An aspartate sits in an otherwise largely nonpolar loop of the head-tail adaptor protein from Pseudomonadota, followed directly by a proline and an alanine. The site reviewed here runs from that loop across strands bearing an arginine, a glutamate and a leucine, and takes in an N-terminal helix where aliphatic and charged side chains mix.

Target sequence: MLDELKDDITRSLTGTLRPAALYRATTIDDGYGNQVPGGWGSPHACEGVRGSYDAQYAGEAGIPRTAARIELLAGTLDMAPERLDKIEIDGGAWLIVEIEVDPAGVLWVCQCSEATP

Starting minibinder, 75 residues: SKELKKLLKKLKKAKDPKEKEEIVDKILAKPEHLKGLFGYSDELAEIFSKNRENIKKFYPGFLKRMSDFLIEQNQ

Predicted complex (target, then binder):
Amino acid sequence: MLDELKDDITRSLTGTLRPAALYRATTIDDGYGNQVPGGWGSPHACEGVRGSYDAQYAGEAGIPRTAARIELLAGTLDMAPERLDKIEIDGGAWLIVEIEVDPAGVLWVCQCSEATP
Amino acid sequence: SKELKKLLKKLKKAKDPKEKEEIVDKILAKPEHLKGLFGYSDELAEIFSKNRENIKKFYPGFLKRMSDFLIEQNQ
């Protein structure tokens, strides 16, 4: 029942949102058994919407004015996003700070800060 | 919102499946209700509300499934 509703919404929205990509930081072996930063991995294509927080609300909640509220359509993404993943959407780059899922399980709701592309 | 709360109460009390679907359709027709129910951004709530008619057309049973979900979520 919930899975069918989730599918209904996902299929109806697929193709109507903005193209996006999720990146996860990688590690590499330094040749001595240590794991060191390896840069961003391969992009995971998805669809989403980039929004912003209302200025008055953000001020009252302590959210920076440069923060973004990015909604990713979960059915178009092949993995669950995590804190510190990077999202590229609409020519901007964003680092995930917090993640929620909507009540129907259709969206990953990501609170993001600006990131270096 | 106050209107959304009234509609959800009507939905829980409704016994006729067609009445339930009509109430759900009324809820989904307004983006502000979608923001209250799902926490959608303004942009997404508008997209979803505008796409509502296509969902109803191509996915029979959507309104019933949404009704059952909303009743369960808002016990």
């Amino acid at each position: 029942m919930l899975d069918e509703l989730k599918d209904d919404i996902t299929r109806s929205l697929t193709g109507t949102l903005r193209p996006a990509a999720l990146y996860r930081a990688t590690t590499i072996d330094d040749g001595y058994g240590n794991q060191v930063p390896g840069g961003w991995g391969s992009p995971h294509a998805c669809e989403g919407v980039r929004g912003s927080y209302d200025a008055q609300y953000a001020g009252e909640a302590g959210i920076p004015r440069t923060a973004a509220r990015i909604e990713l359509l979960a059915g178009t993404l092949d993995m669950a996003p995590e804190r510190l993943d990077k999202i590229e959407i609409d020519g901007g780059a964003w680092l995930i700070v917090e993640i929620e899922v909507d009540p129907a399980g259709v969206l990953w709701v990501c609170q993001c800060s600006e990131a270096t592309p | 919102s106050k209107e959304l709360k009234k509609l959800l109460k009507k939905l829980k009390k409704a016994k006729d499946p067609k009445e339930k679907e009509e109430i759900v359709d009324k809820i989904l027709a307004k983006p502000e209700h979608l923001k209250g129910l799902f926490g959608y951004s303004d942009e997404l709530a508008e997209i979803f509300s505008k796409n509502r008619e296509n969902i109803k057309k191509f996915y029979p049973g959507f309104l019933k499934r949404m009704s059952d979900f909303l009743i369960e979520q808002n016990q």

Nothing here is measured in an experiment; the structures and the effects on binding are all computed predictions.

In the starting model, binder Phe38 ends the third helix against target Pro103 and Ala104. The binder loop from Gly39 to Ser41 hydrogen bonds to target Arg69, Asp102 and Glu71, and the binder's fourth and fifth helices cover the target's N-terminal helix. Every substitution is in the binder, and each mutant is built on and compared with the reference, the best design up to that point.

The mutant p.Tyr59Asn + p.Ser67Ala is predicted to boost binding. In the loop between the binder's fourth and fifth helices, Tyr59 rests against target Asp8, Arg11 and Ser12; the smaller asparagine stays against Asp8 and hydrogen bonds to Arg11. Binder position 67 has no lasting contact either way, though alanine generally suits a helix. Either substitution could account for the gain, which comes despite a lost hydrogen bond from binder Asn51 to the backbone of target Ser12. Both are carried forward.

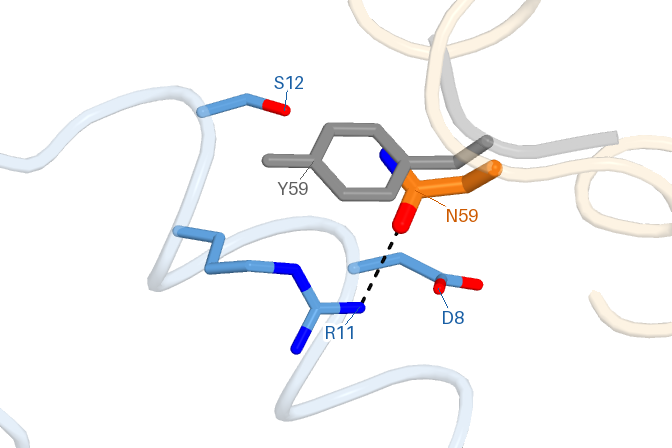
Binder p.Tyr59Asn beside target Asp8, Arg11 and Ser12, with the old side chain gray, the new one orange and target residues blue. Only one of the repeated predictions is pictured each time, with dashes for its possible hydrogen bonds; the text follows the consensus of the predictions, so the two can differ.

With p.Phe38Ile, the design is far less likely to bind, by the model. The phenylalanine lies on target Pro103 and Ala104, and the mutant cannot be placed reliably on the target. Aromatic rings stack well on proline, and a branched side chain may be a poor replacement for that flat face.

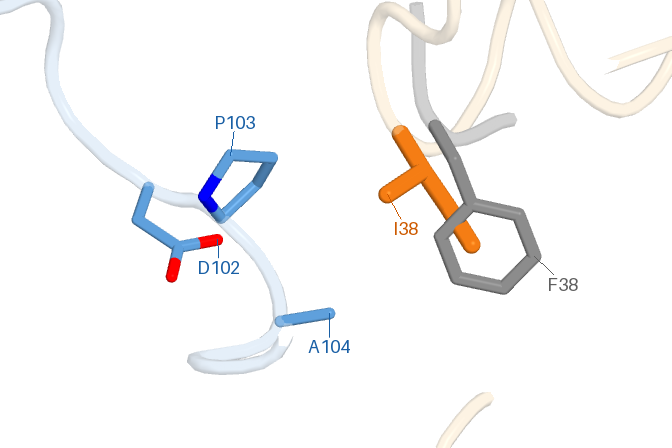
Binder p.Phe38Ile with target Asp102, Pro103 and Ala104.

The substitution p.Phe69Val brings a large predicted loss. From the binder's fifth helix, Phe69 bridges Leu2 and Leu5 of the target helix and Pro103 and Ala104 of the target loop. No dependable complex emerges with valine, which is presumably too short to span them.

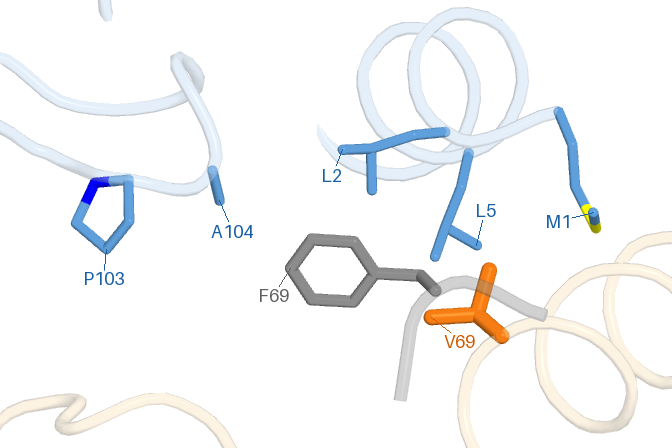
Binder p.Phe69Val among target Leu2, Leu5, Pro103 and Ala104.

Together, p.Ile55Leu + p.Arg65Tyr are expected to hurt badly. In the reference, binder Ile55 touches target Ser12, while binder Arg65 lies against target Glu4 and forms a salt bridge with Asp8. Removing a positive charge from this acidic stretch is a plausible cause, but the mutant's placement is uncertain and the two effects cannot be separated.

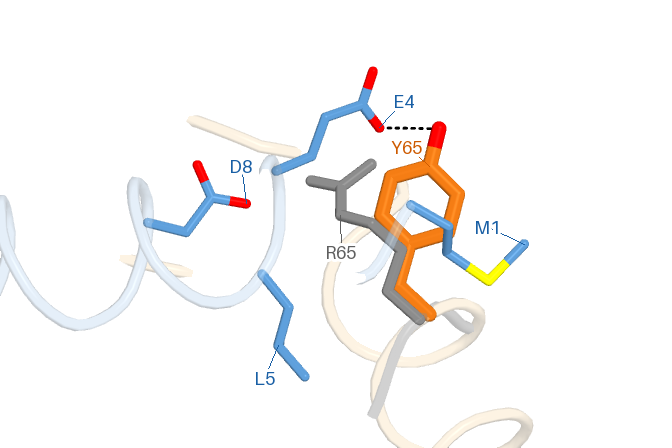
Binder p.Arg65Tyr near target Met1, Glu4, Leu5 and Asp8.

In the fourth helix, p.Leu44Lys is predicted to weaken binding sharply. The leucine fits against target Glu71 and Leu107. Lysine could in principle pair with the glutamate, yet the model finds no trustworthy arrangement, perhaps because burying a charge beside Leu107 costs too much.

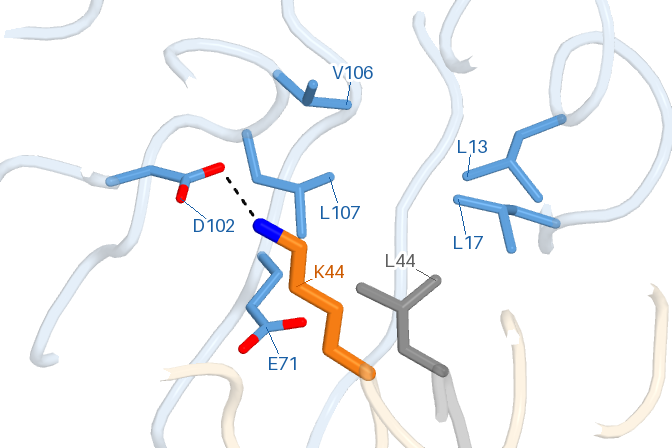
Binder p.Leu44Lys amid target Leu13, Leu17, Glu71 and Leu107.

The loop substitution p.Ser41Thr is predicted to diminish binding. Serine hydrogen bonds to target Glu71 through both backbone and side chain. Threonine keeps those bonds and adds packing against target Gly51, Arg69 and Glu71, so the contacts do not explain the loss.

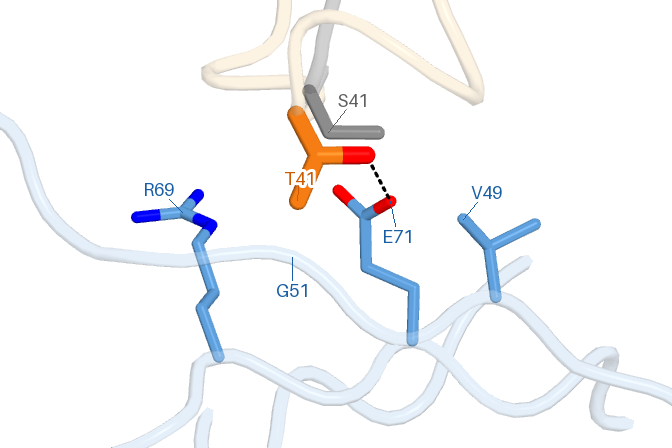
Binder p.Ser41Thr beside target Val49, Gly51, Arg69 and Glu71.

For p.Phe38Gly, the predicted loss is large. Glycine leaves no side chain to cover target Pro103 and Ala104, and it may also loosen the end of the binder's third helix. The mutant has no convincing bound position.

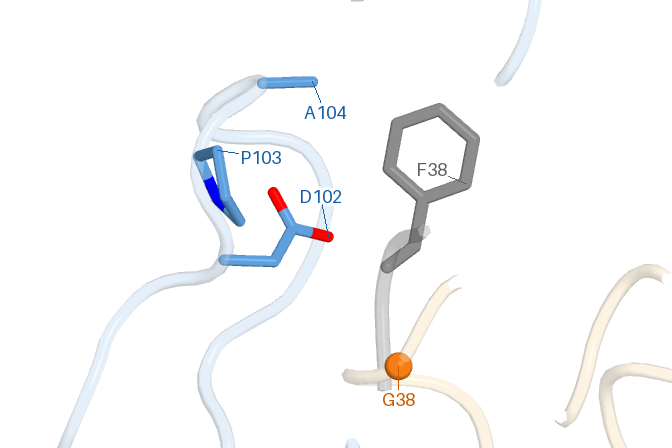
Binder p.Phe38Gly with target Asp102, Pro103 and Ala104.

The mutant p.Tyr40Trp is predicted to strengthen binding greatly. In the reference, this loop tyrosine sits against target Asp102 and Leu107. Tryptophan keeps both, hydrogen bonds to Asp102 and reaches target Ile9, while binder Leu44 and Phe48 pick up target Leu13. Tyrosine also bonds to Asp102 in the starting model, so the wider nonpolar reach of the indole is the likelier explanation. This mutant becomes the reference.

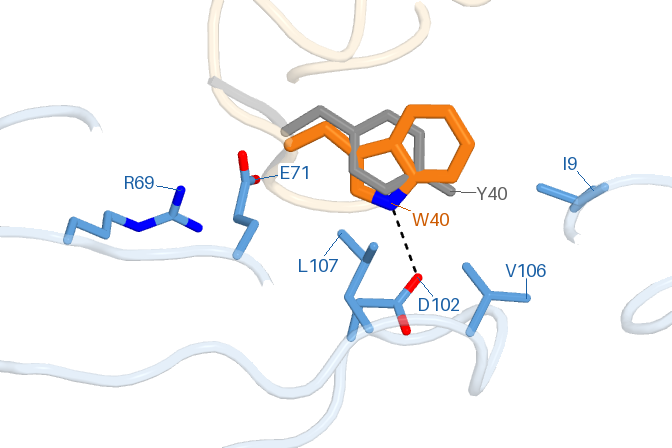
Binder p.Tyr40Trp among target Ile9, Arg69, Glu71, Asp102 and Leu107.

With p.Ile55Arg, predicted binding is essentially unchanged. Packing against target Ser12 gives way to a hydrogen bond with it, and binder Asn59 trades its hydrogen bond to target Arg11 for one to Asp8. These exchanges on a polar surface appear to cancel, and the reference keeps Ile55.

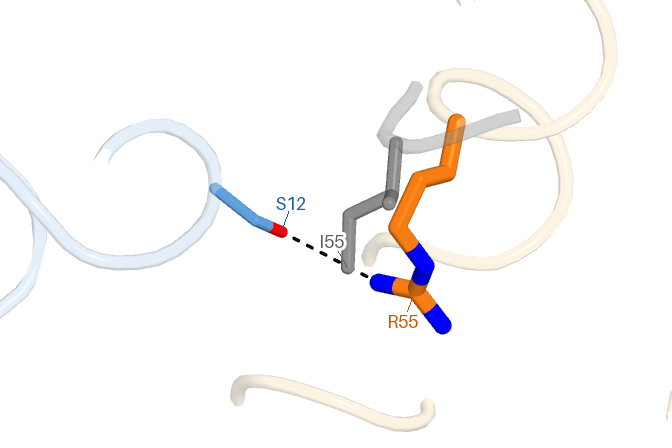
Binder p.Ile55Arg next to target Ser12.

The substitution p.Phe38Arg is expected to hurt severely. In the current reference the ring leans on target Ala104, and with arginine the model cannot settle on a complex. A flexible, charged side chain seems ill suited to this small nonpolar patch.

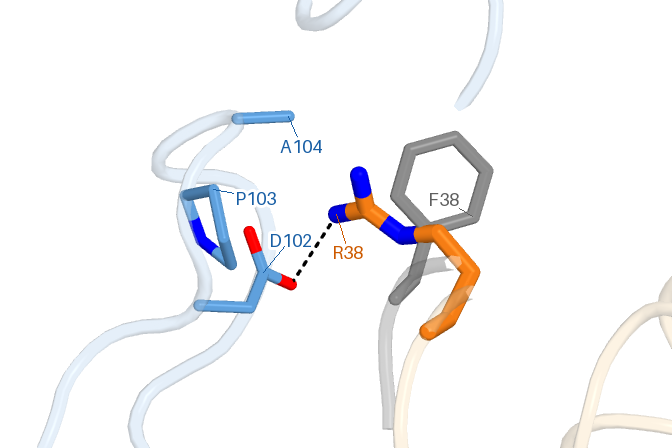
Binder p.Phe38Arg with target Asp102, Pro103 and Ala104.

Adding a hydroxyl in the fourth helix, p.Phe48Tyr makes the design much less likely to bind, by the model. Both rings contact target Ile9 and Leu13, so the partners alone give no reason. One inference is that the hydroxyl ends up in nonpolar surroundings with nothing to bond to.

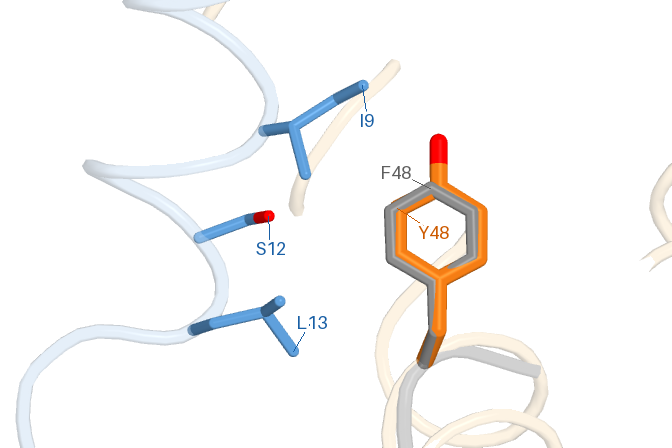
Binder p.Phe48Tyr beside target Ile9, Ser12 and Leu13.

The pair p.Trp40Tyr + p.Phe48Leu gives a predicted loss. Binder Tyr40 still hydrogen bonds to target Asp102 and touches Leu107, but no longer reaches Ile9; binder Leu48 keeps the contacts with target Ile9 and Leu13. Given the earlier result at position 40, removing tryptophan could be explanation enough, and the effect of leucine alone remains unknown.

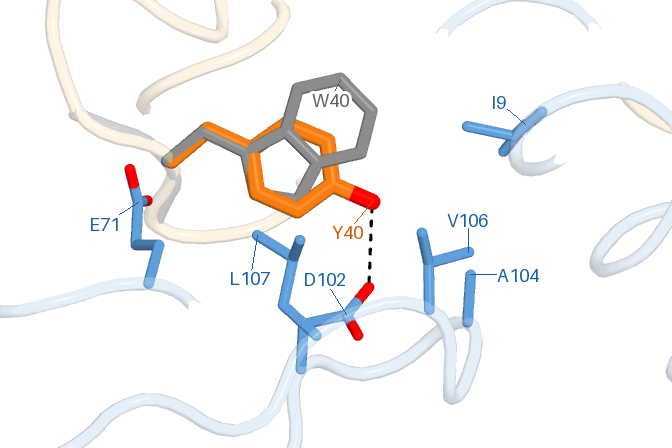
Binder p.Trp40Tyr among target Ile9, Glu71, Asp102 and Leu107.

In the fifth helix, p.Phe62Asp is predicted to diminish binding greatly. The ring covers target Leu5 and Asp8, whereas aspartate gives up that packing and puts a negative charge near target Glu4. Binder Arg65 moves its salt bridge from Asp8 to Glu4, and binder Asn59 loses its bond to target Arg11. Lost packing and repulsion probably both contribute.

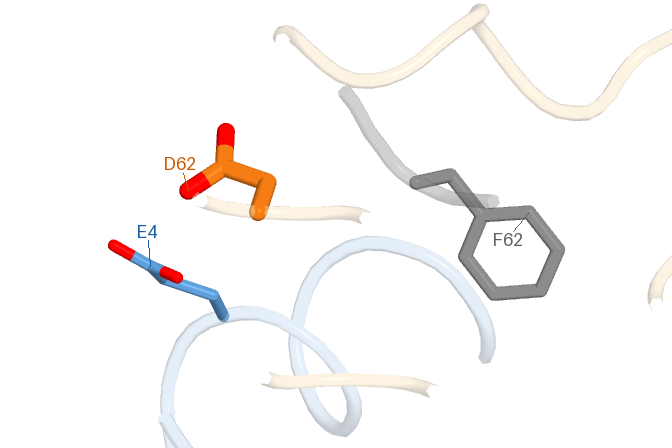
Binder p.Phe62Asp near target Glu4, with the old binder overlaid on the new pose.

Made on the reference that carries Trp40, p.Phe38Ile is again a large predicted loss. This time there is a complex to inspect: isoleucine touches target Pro103 where phenylalanine touches Ala104, and binder Phe69 gains contact with both. The target loop is still covered, which suggests that the shape of the side chain matters more than contact alone.

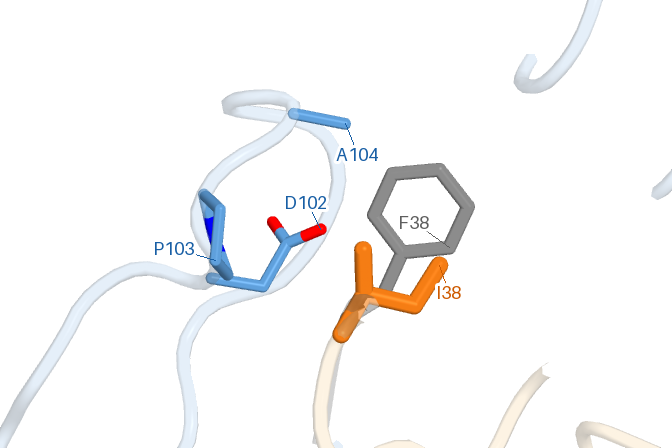
Binder p.Phe38Ile beside target Asp102, Pro103 and Ala104.

The mutant p.Leu44Tyr is predicted to weaken binding. Leucine nestles among target Leu13, Leu17, Glu71 and Leu107, and tyrosine retains the leucines but not Glu71. Although some contacts form elsewhere, binder Trp40 loses target Ile9 and binder Phe48 loses target Leu13, as though the bulkier ring disturbs its neighbours.

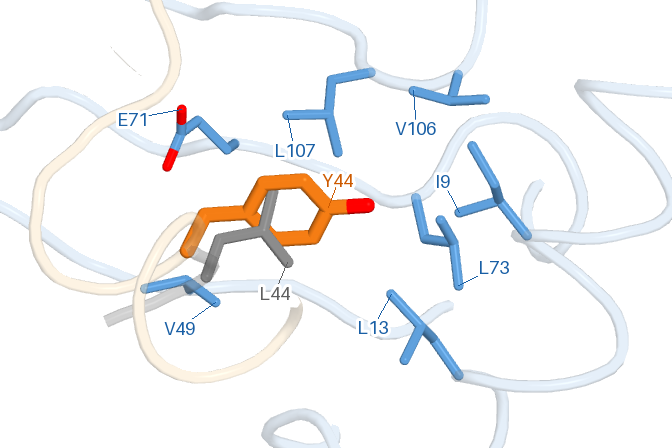
Binder p.Leu44Tyr amid target Ile9, Leu13, Glu71 and Leu107.

With p.Phe62Lys, the design is far less likely to bind, by the model. Lysine stays against target Asp8 but leaves Leu5, and binder Asn59 loses its hold on target Asp8 and Arg11. Since charges of both signs fare poorly here, covering Leu5 appears to matter more than complementing the nearby acids.

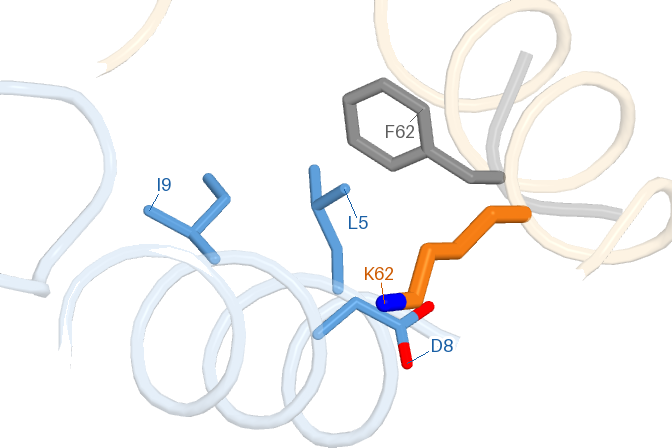
Binder p.Phe62Lys with target Leu5, Asp8 and Ile9.

At the same position, p.Phe62Tyr is expected to help. Tyrosine lies on target Leu5 and Asp8 just as phenylalanine does, so the contacts leave the gain unexplained. A ring with a polar tip may suit this border between nonpolar and acidic surface. The substitution is carried forward.

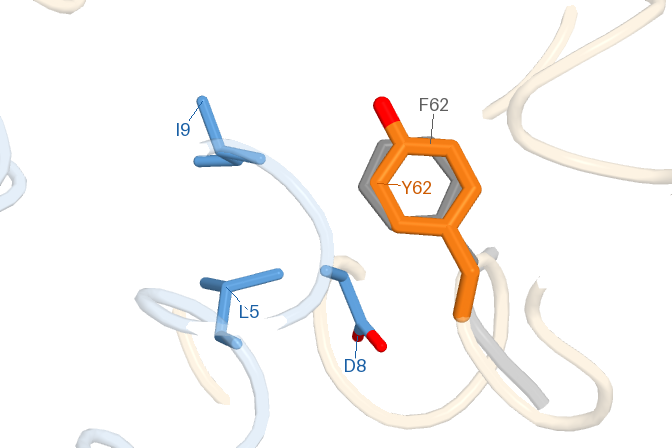
Binder p.Phe62Tyr with target Leu5, Asp8 and Ile9.

The best design overall is p.Tyr40Trp + p.Tyr59Asn + p.Phe62Tyr + p.Ser67Ala. By the model, it is far more likely to bind than the starting design, and its interface is predicted with confidence.

Its sequence: SKELKKLLKKLKKAKDPKEKEEIVDKILAKPEHLKGLFGWSDELAEIFSKNRENIKKFNPGYLKRMADFLIEQNQ

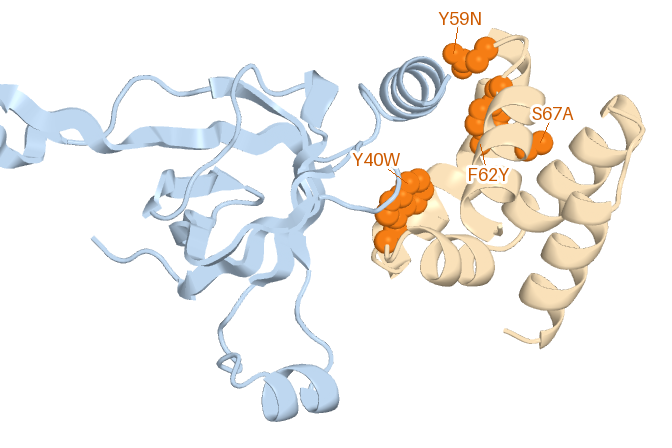
The whole final complex, with the target pale blue, the binder pale orange and the side chains that differ from the start as orange spheres.

Against this target, the predictions favor a largely aromatic, nonpolar interface edged with hydrogen bonds. At its centre, binder position 40 does best with tryptophan, which bonds to target Asp102 while reaching Ile9 and Leu107. Binder Leu44 and Phe48 fill in around target Leu13. Phenylalanine is preferred at binder position 38, over target Pro103 and Ala104, and at position 69, over target Leu2 and Leu5. Binder position 62 calls for a ring on target Leu5, with tyrosine ahead of phenylalanine.

Around that centre, the favored design keeps binder Gly39 and Ser41 bonded to target Arg69 and Glu71. It also pairs binder Asn59 with target Arg11 and binder Arg65 with target Asp8, though neither position is tested alone. Binder position 55 accepts isoleucine or arginine. The predictions argue against charged side chains at binder positions 38, 44 and 62, against smaller ones at 38 and 69, and against threonine at 41 or tyrosine at 44 and 48.